# Substitutions in a minibinder against a copper-binding protein

The target, a copper-binding protein from Betaproteobacteria: MKSLLSALAAASLVLAFPAHSAEELSEGTVRKIDAPAQRVMVQHGPIKNLGMGPMTMMFKAKDAAMLKTIKEGDKVRFRVEDIGGEYTITRIEAAK

The starting minibinder, 87 residues long: QKLIKQLKQAIQSLVEFYILFAKDDKNNDDDKKIIEETKSNIQTLYRKYIKSGGDSKEIIKILEEIKKKVDNEDIKDVIDEFIKKLK

Here is the predicted structure of the unmutated complex.
């Protein structure tokens, strides 16, 4: 009876990974910021969650505050989602 | 389906960049490279869309809708060039 309890405890600790930033972030370089329109042009690598190849594209920013965290020329990691039929940046951060 | 969304977004990106570029006077070589890259991206996406069985009439409708919102003659000429290639 005692041996059964030890097997359960070992399995539980290995699989508790939170789904965080490692998934589905894309990489790119900020080329132009259109703050009045709340949009940013990014020269990006593959965007796997959208099945999009490398290109240069204008995206909506979900929050205007995101545009305050970036500058033209910045290398970034970011997330794009299709929100209401518009490709929208939902997360953006400086690349290391 | 996602090819047509990507193609629409790429066309809108080119148009929006032209609008920003015209405001700032176009004497920047980097801006010319962005225009050329964006045009190339549109062509690549269009070829993929057609190869996948897409209907060019859908792309023409998108181009005509975008053209209606534009008042810059150079941008209209670029859109017309794409439309002519699709017909």
């Amino acid at each position: 009876m005692k041996s059964l309890l030890s097997a359960l405890a070992a399995a539980s600790l290995v699989l508790a990974f939170p789904a965080h930033s490692a998934e589905e972030l894309s990489e790119g370089t900020v080329r132009k910021i259109d703050a009045p329109a709340q949009r940013v042009m990014v020269q990006h690598g593959p965007i796997k969650n959208l099945g999009m190849g490398p290109m240069t594209m204008m995206f909506k920013a979900k929050d205007a505050a995101m545009l305050k965290t970036i500058k033209e020329g910045d290398k970034v990691r970011f997330r794009v989602e299709d929100i209401g039929g518009e490709y929208t940046i939902t997360r953006i951060e400086a690349a290391k | 389906q996602k090819l047509i969304k990507q193609l629409k977004q790429a066309i809108q990106s080119l148009v929006e960049f032209y609008i920003l570029f015209a405001k700032d006077d176009k004497n920047n070589d980097d801006d010319k490279k962005i225009i050329e890259e964006t045009k190339s991206n549109i062509q690549t996406l269009y070829r993929k869309y057609i190869k996948s069985g897409g209907d060019s009439k859908e792309i023409i409708k998108i181009l005509e809708e975008i053209k209606k919102k534009v008042d810059n003659e150079d941008i209209k000429d670029v859109i017309d060039e794409f439309i002519k290639k699709l017909k």

The target site centred on Met41, Met52, Met55, Met57 and Met58, flanked by Tyr87 and a charged patch of Arg31, Lys32, Asp34 and Arg39. Two binder helices lay against it.

Each step made two substitutions in the working design, the best so far, so neither could be judged alone. All structures and binding effects, however plausible, were computed rather than measured.

## Step 1: Glu16Asp and Phe17Ile

In the first helix, Glu16 paired with target Arg39 and touched Met58 but lay near negative Asp34; Phe17 touched target Met41. With both substitutions in place, the binder was predicted to outbind the starting design, and they were kept. Asp16 retained the salt bridge, and Ile17 added target Lys32. The shorter acid probably eased repulsion.

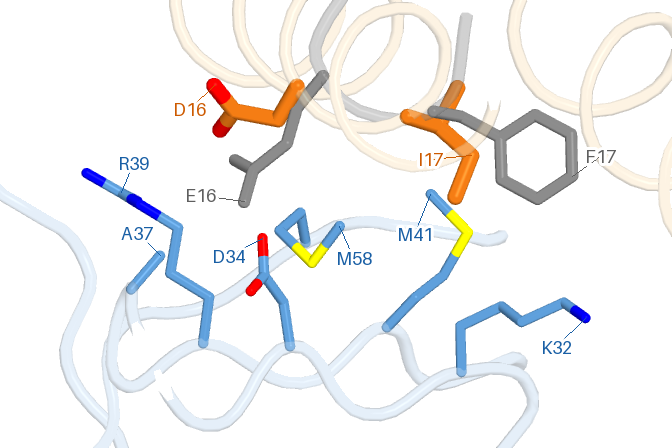
Glu16Asp and Phe17Ile (old side chains gray, new orange) near target Lys32, Asp34, Arg39 and Met41 (blue). Only one of the repeated predictions is pictured each time, with dashes for its possible hydrogen bonds; only those that persist from model to model count as bonds in the text.

## Step 2: Gln9Met and Leu45Val

Gln9 touched target Met57 and Tyr87 and hydrogen-bonded to the Met58 backbone; Leu45, in the second helix, met target Met55. Given this pair, the binder was expected to bind worse. Met9 kept only target Tyr87, and Val45 hardly reached the target, suggesting that lost bonding and packing were responsible.

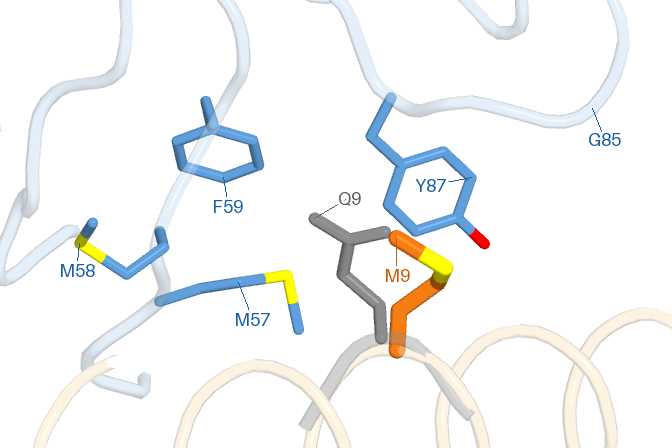
Gln9Met beside target Met57, Met58 and Tyr87.

## Step 3: Lys5Tyr and Leu20Asp

Lys5 formed a salt bridge with target Asp82, and Leu20 rested on target Asp34. In this variant, predicted recognition was far poorer. Tyr5 hydrogen-bonded to target Asp82 and Gly85, but Asp20 faced target Asp34. Repulsion between these acids may have outweighed any gain.

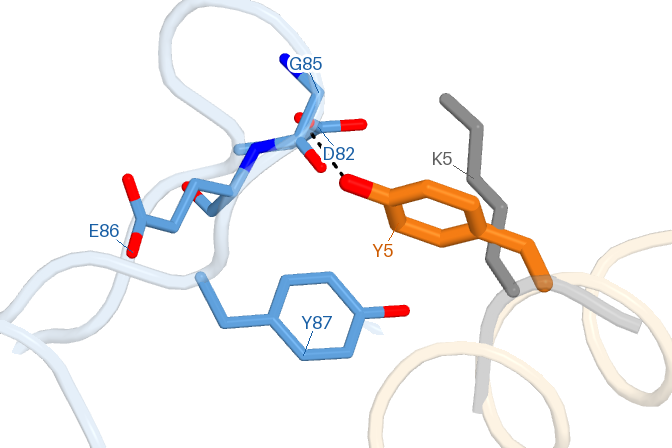
Lys5Tyr beside target Asp82, Gly85 and Tyr87.

## Step 4: Asp16Ser and Leu20Lys

Asp16 engaged target Arg39 and Met58, while Leu20 touched target Asp34. With these substitutions in place, the modelled binder underperformed the working design. Lys20 gained a salt bridge to target Asp34, but serine lost Arg39 and only grazed Met58, probably being too small.

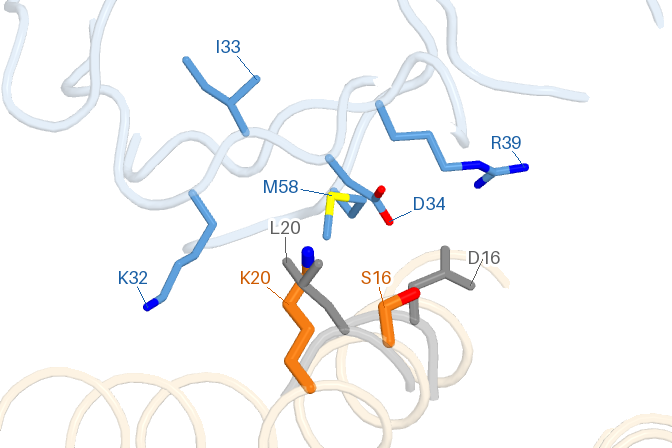
Asp16Ser and Leu20Lys near target Asp34, Arg39 and Met58.

## Step 5: Lys2Glu and Asn41Arg

Lys2 brushed target Leu50 and Tyr87; Asn41 touched target Met55 and bonded to the Thr56 backbone. Given this pair, the binder was predicted to bind worse. Glu2 made little contact, and Arg41 bonded to the target's Pro54 backbone instead. Losses elsewhere, including binder Asp30's salt bridge to target Arg31, may have mattered.

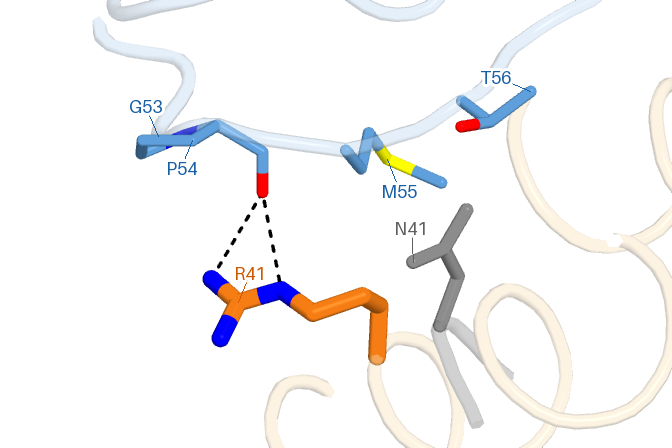
Asn41Arg beside target Pro54, Met55 and Thr56.

## Step 6: Ile17Asp and Phe21Glu

Both original residues lay against target Lys32, and Ile17 also met target Met41. In this variant, computed recognition was much poorer. Asp17 scarcely reached that methionine, and Glu21 had no lasting contact. Despite the nearby positive charge, this surface seemed to prefer nonpolar partners.

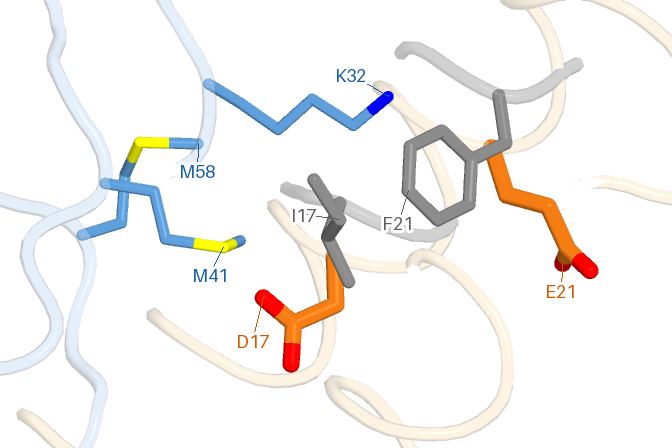
Ile17Asp and Phe21Glu near target Lys32 and Met41.

## Step 7: Ala10Ile and Asp16Met

Ala10 grazed target Met57, and Asp16 paired with target Arg39. With both substitutions in place, the binder was predicted to roughly match the working design, and neither was kept. The binder shifted, with Ile10 against target Met55 and Met57, and Met16 against target Arg39 and Met58. Added packing perhaps offset the lost salt bridge.

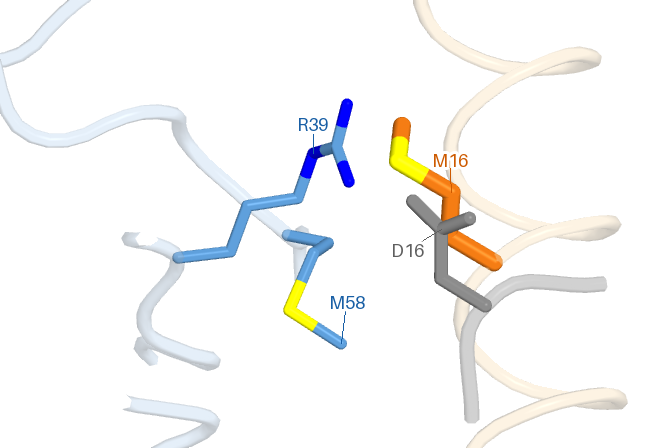
Asp16Met beside target Arg39 and Met58.

## Step 8: Asp31Pro and Ile34Trp

In the binder's second helix, Asp31 paired with target Lys32, and Ile34 touched target Arg31, Lys32 and Met41. Given these substitutions, the binder was expected to bind worse. Trp34 reached target Thr56, but Pro31 lost contact, and salt bridges to target Arg31 disappeared. Proline may have strained the helix, or tryptophan crowded its neighbours.

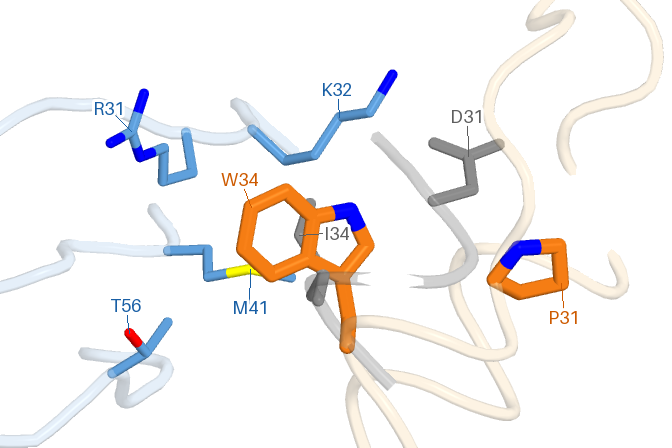
Asp31Pro and Ile34Trp near target Arg31, Lys32, Met41 and Thr56.

## Step 9: Gln9Asn and Asp31Tyr

Gln9 bonded to the target's Met58 backbone, and Asp31 paired with target Lys32. In this variant, predicted recognition was better, and both substitutions were carried forward. Asn9 bonded to the backbone of target Gly85 and Tyr87. Tyr31 lay against target Lys32, which now paired with binder Asp30, so packing was apparently gained without sacrificing charge pairing.

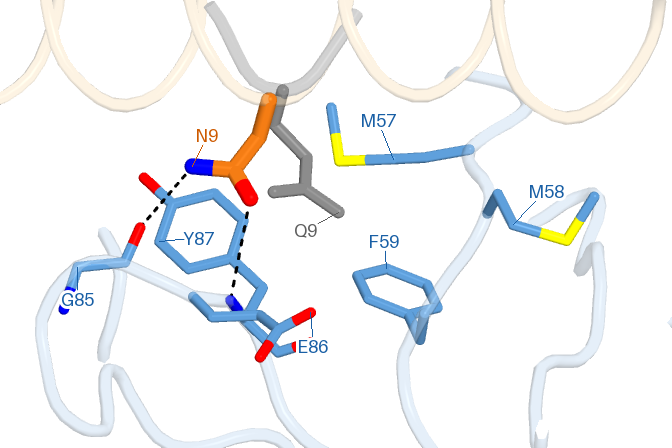
Gln9Asn beside target Met58, Gly85 and Tyr87.

## Step 10: Tyr31Trp and Asn41Tyr

Tyr31 touched target Lys32; Asn41 engaged target Met55 and Thr56. With this pair in place, the modelled binder fell far short of the working design. Trp31 added target Met41, Tyr41 kept only target Met55, and binder Gln6 lost target Met52 and Tyr87. The larger rings may have disturbed the first helix's seating.

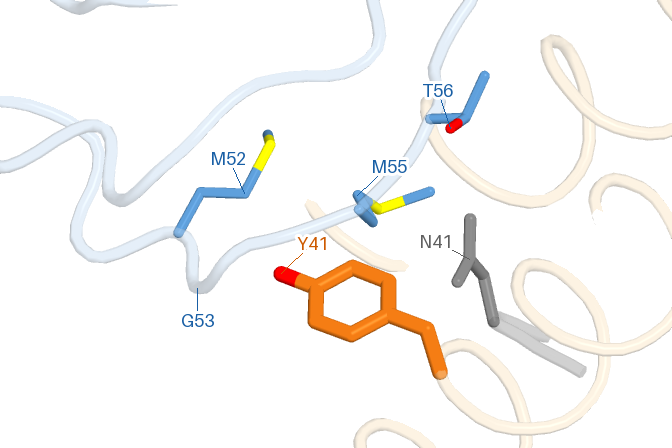
Asn41Tyr beside target Met52, Met55 and Thr56.

## Step 11: Gln6Ile and Asn41Lys

Gln6 touched target Met52 and Tyr87 and bonded to the Leu50 and Gly51 backbone; Asn41 engaged target Met55 and Thr56. Given these substitutions, the binder was predicted to bind better, and both were kept. Ile6 rested on target Met52, plausibly a good nonpolar match. Lys41 contacted target Pro54 and Met55 just as arginine had in step 5, so those contacts alone did not explain the gain.

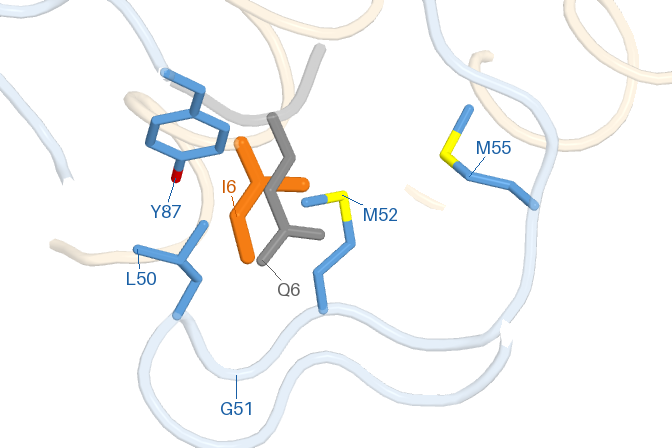
Gln6Ile beside target Leu50, Gly51, Met52 and Tyr87.

## Step 12: Asn9Gln and Ala10Phe

Asn9 bonded to target Gly85 and Tyr87, while Ala10 brushed target Met55 and Met57. In this variant, computed recognition was poorer. Gln9 kept those bonds, and Phe10 pressed on target Met52, Met55 and Met57. The ring possibly displaced its neighbours, since binder Ile6 and Ser13 each lost methionine packing.

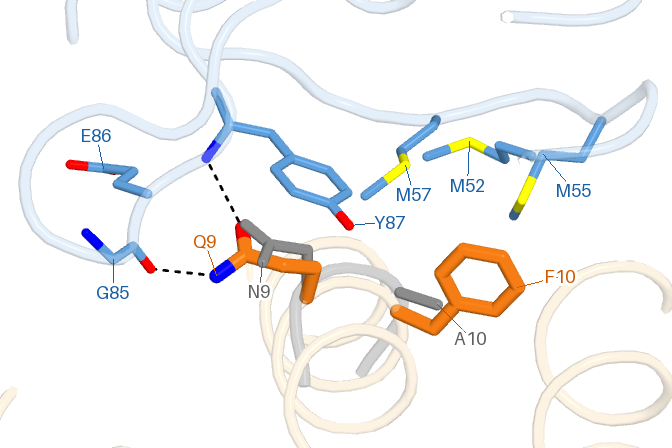
Asn9Gln and Ala10Phe near target Met52, Met55, Met57 and Tyr87.

## Step 13: Leu20Asn and Ile34Asp

Leu20 touched target Lys32, Asp34 and Met58; Ile34 touched target Arg31, Met41 and Thr56. With this pair in place, the binder was predicted to underperform the working design by a wide margin. Asn20 bonded to target Asp34, and the binder's new Asp34 paired with target Arg31. These links probably failed to repay the cost of stripping water from polar groups.

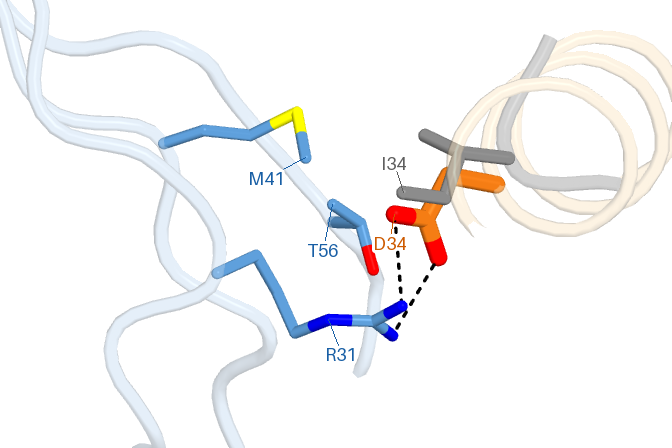
Ile34Asp beside target Arg31, Met41 and Thr56.

## Step 14: Asn28Glu and Tyr46Ile

Asn28 grazed target Lys32, and Tyr46 had no stable target contact. Given this pair, the binder was expected to bind better, and both substitutions were carried forward. Neither new residue touched the target consistently, so direct contacts did not explain the improvement.

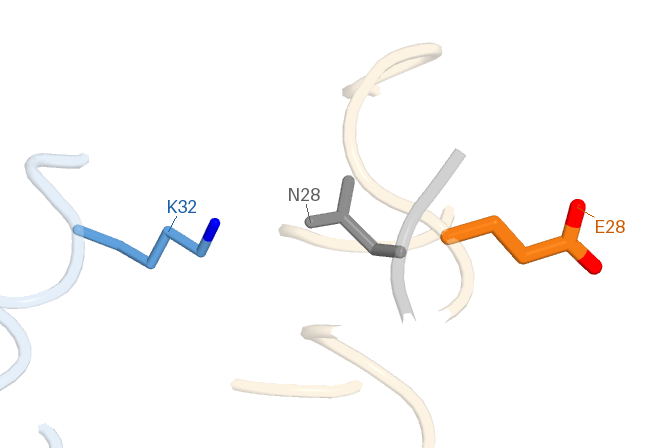
Asn28Glu with target Lys32.

## Step 15: Gln1Ser and Lys2Arg

Gln1 had no lasting contact, and Lys2 skimmed target Asn49, Leu50 and Tyr87. In this variant, predicted recognition was essentially intact, and the working design stayed unchanged. Ser1 remained free, while Arg2 settled against target Leu50 and Gly51, apparently adding little.

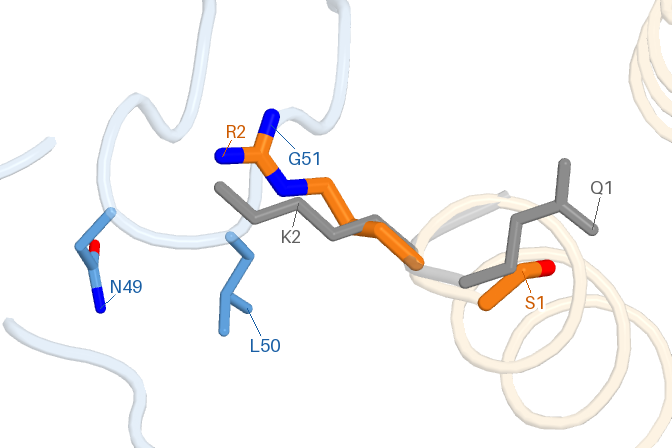
Gln1Ser and Lys2Arg near target Asn49, Leu50 and Gly51.

## Step 16: Asp16Phe and Asp30Trp

Asp16 formed a salt bridge with target Arg39, as Asp30 did with target Arg31 and Lys32. With both substitutions in place, the modelled binder roughly matched the working design, and neither was kept. The rings lay against the same partners, and Trp30 also reached target Met41, so packing may have compensated for charge pairing.

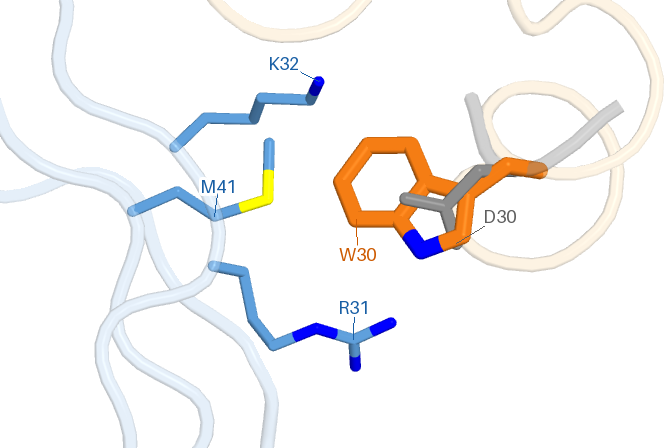
Asp30Trp beside target Arg31, Lys32 and Met41.

## Step 17: Leu20Ile and Thr38Val

Leu20 touched target Lys32, Asp34 and Met58; Thr38 brushed target Thr56. Given this pair, the binder was predicted to bind worse. Val38 met that threonine more fully, but Ile20 lost target Lys32, suggesting that leucine's shape mattered.

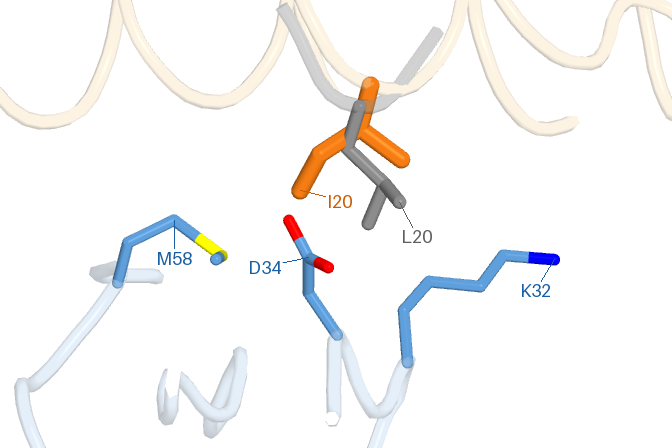
Leu20Ile beside target Lys32, Asp34 and Met58.

## The final design

The best design overall came from step 14: QKLIKILKNAIQSLVDIYILFAKDDKNEDDYKKIIEETKSKIQTLIRKYIKSGGDSKEIIKILEEIKKKVDNEDIKDVIDEFIKKLK

It carried Gln6Ile, Gln9Asn, Glu16Asp, Phe17Ile, Asn28Glu, Asp31Tyr, Asn41Lys and Tyr46Ile. Its interface was modelled with confidence, and its predicted binding was far better than at the start.

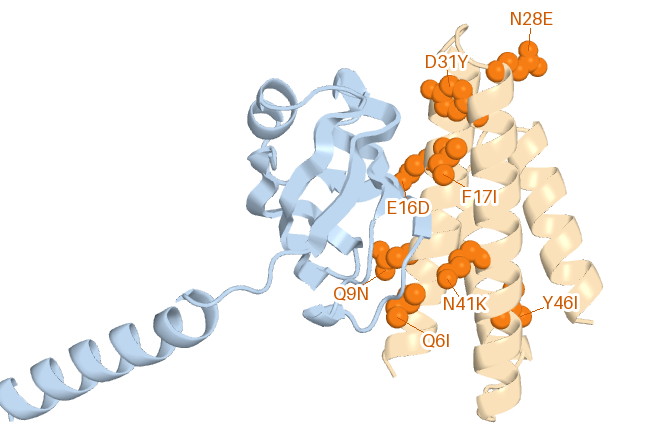
The final complex, with the target pale blue, the binder pale orange and the substituted side chains as orange spheres.

## What this target wanted from a binder

On the first helix, the predictions favored nonpolar side chains of moderate size: Ile6 against target Met52, Ile17 against target Met41 and Met58, and Leu20 across target Lys32, Asp34 and Met58. Polar Asn9 and Ser13 bonded to the target backbone, and Lys5 paired with target Asp82. Position 16 seemed to need contact with target Arg39 and Met58 more than a negative charge.

On the second helix, they favored Tyr31 against target Lys32, Ile34 against target Arg31 and Met41, and Lys41 beside target Pro54 and Met55. Position 30 accepted either an acid or a ring.

With the caution that substitutions came in pairs, the predictions argued against acids at binder positions 17, 20 and 34, serine at 16, proline at 31, and large rings at 10, 34 and 41. New contacts seldom helped when established packing was lost to make them.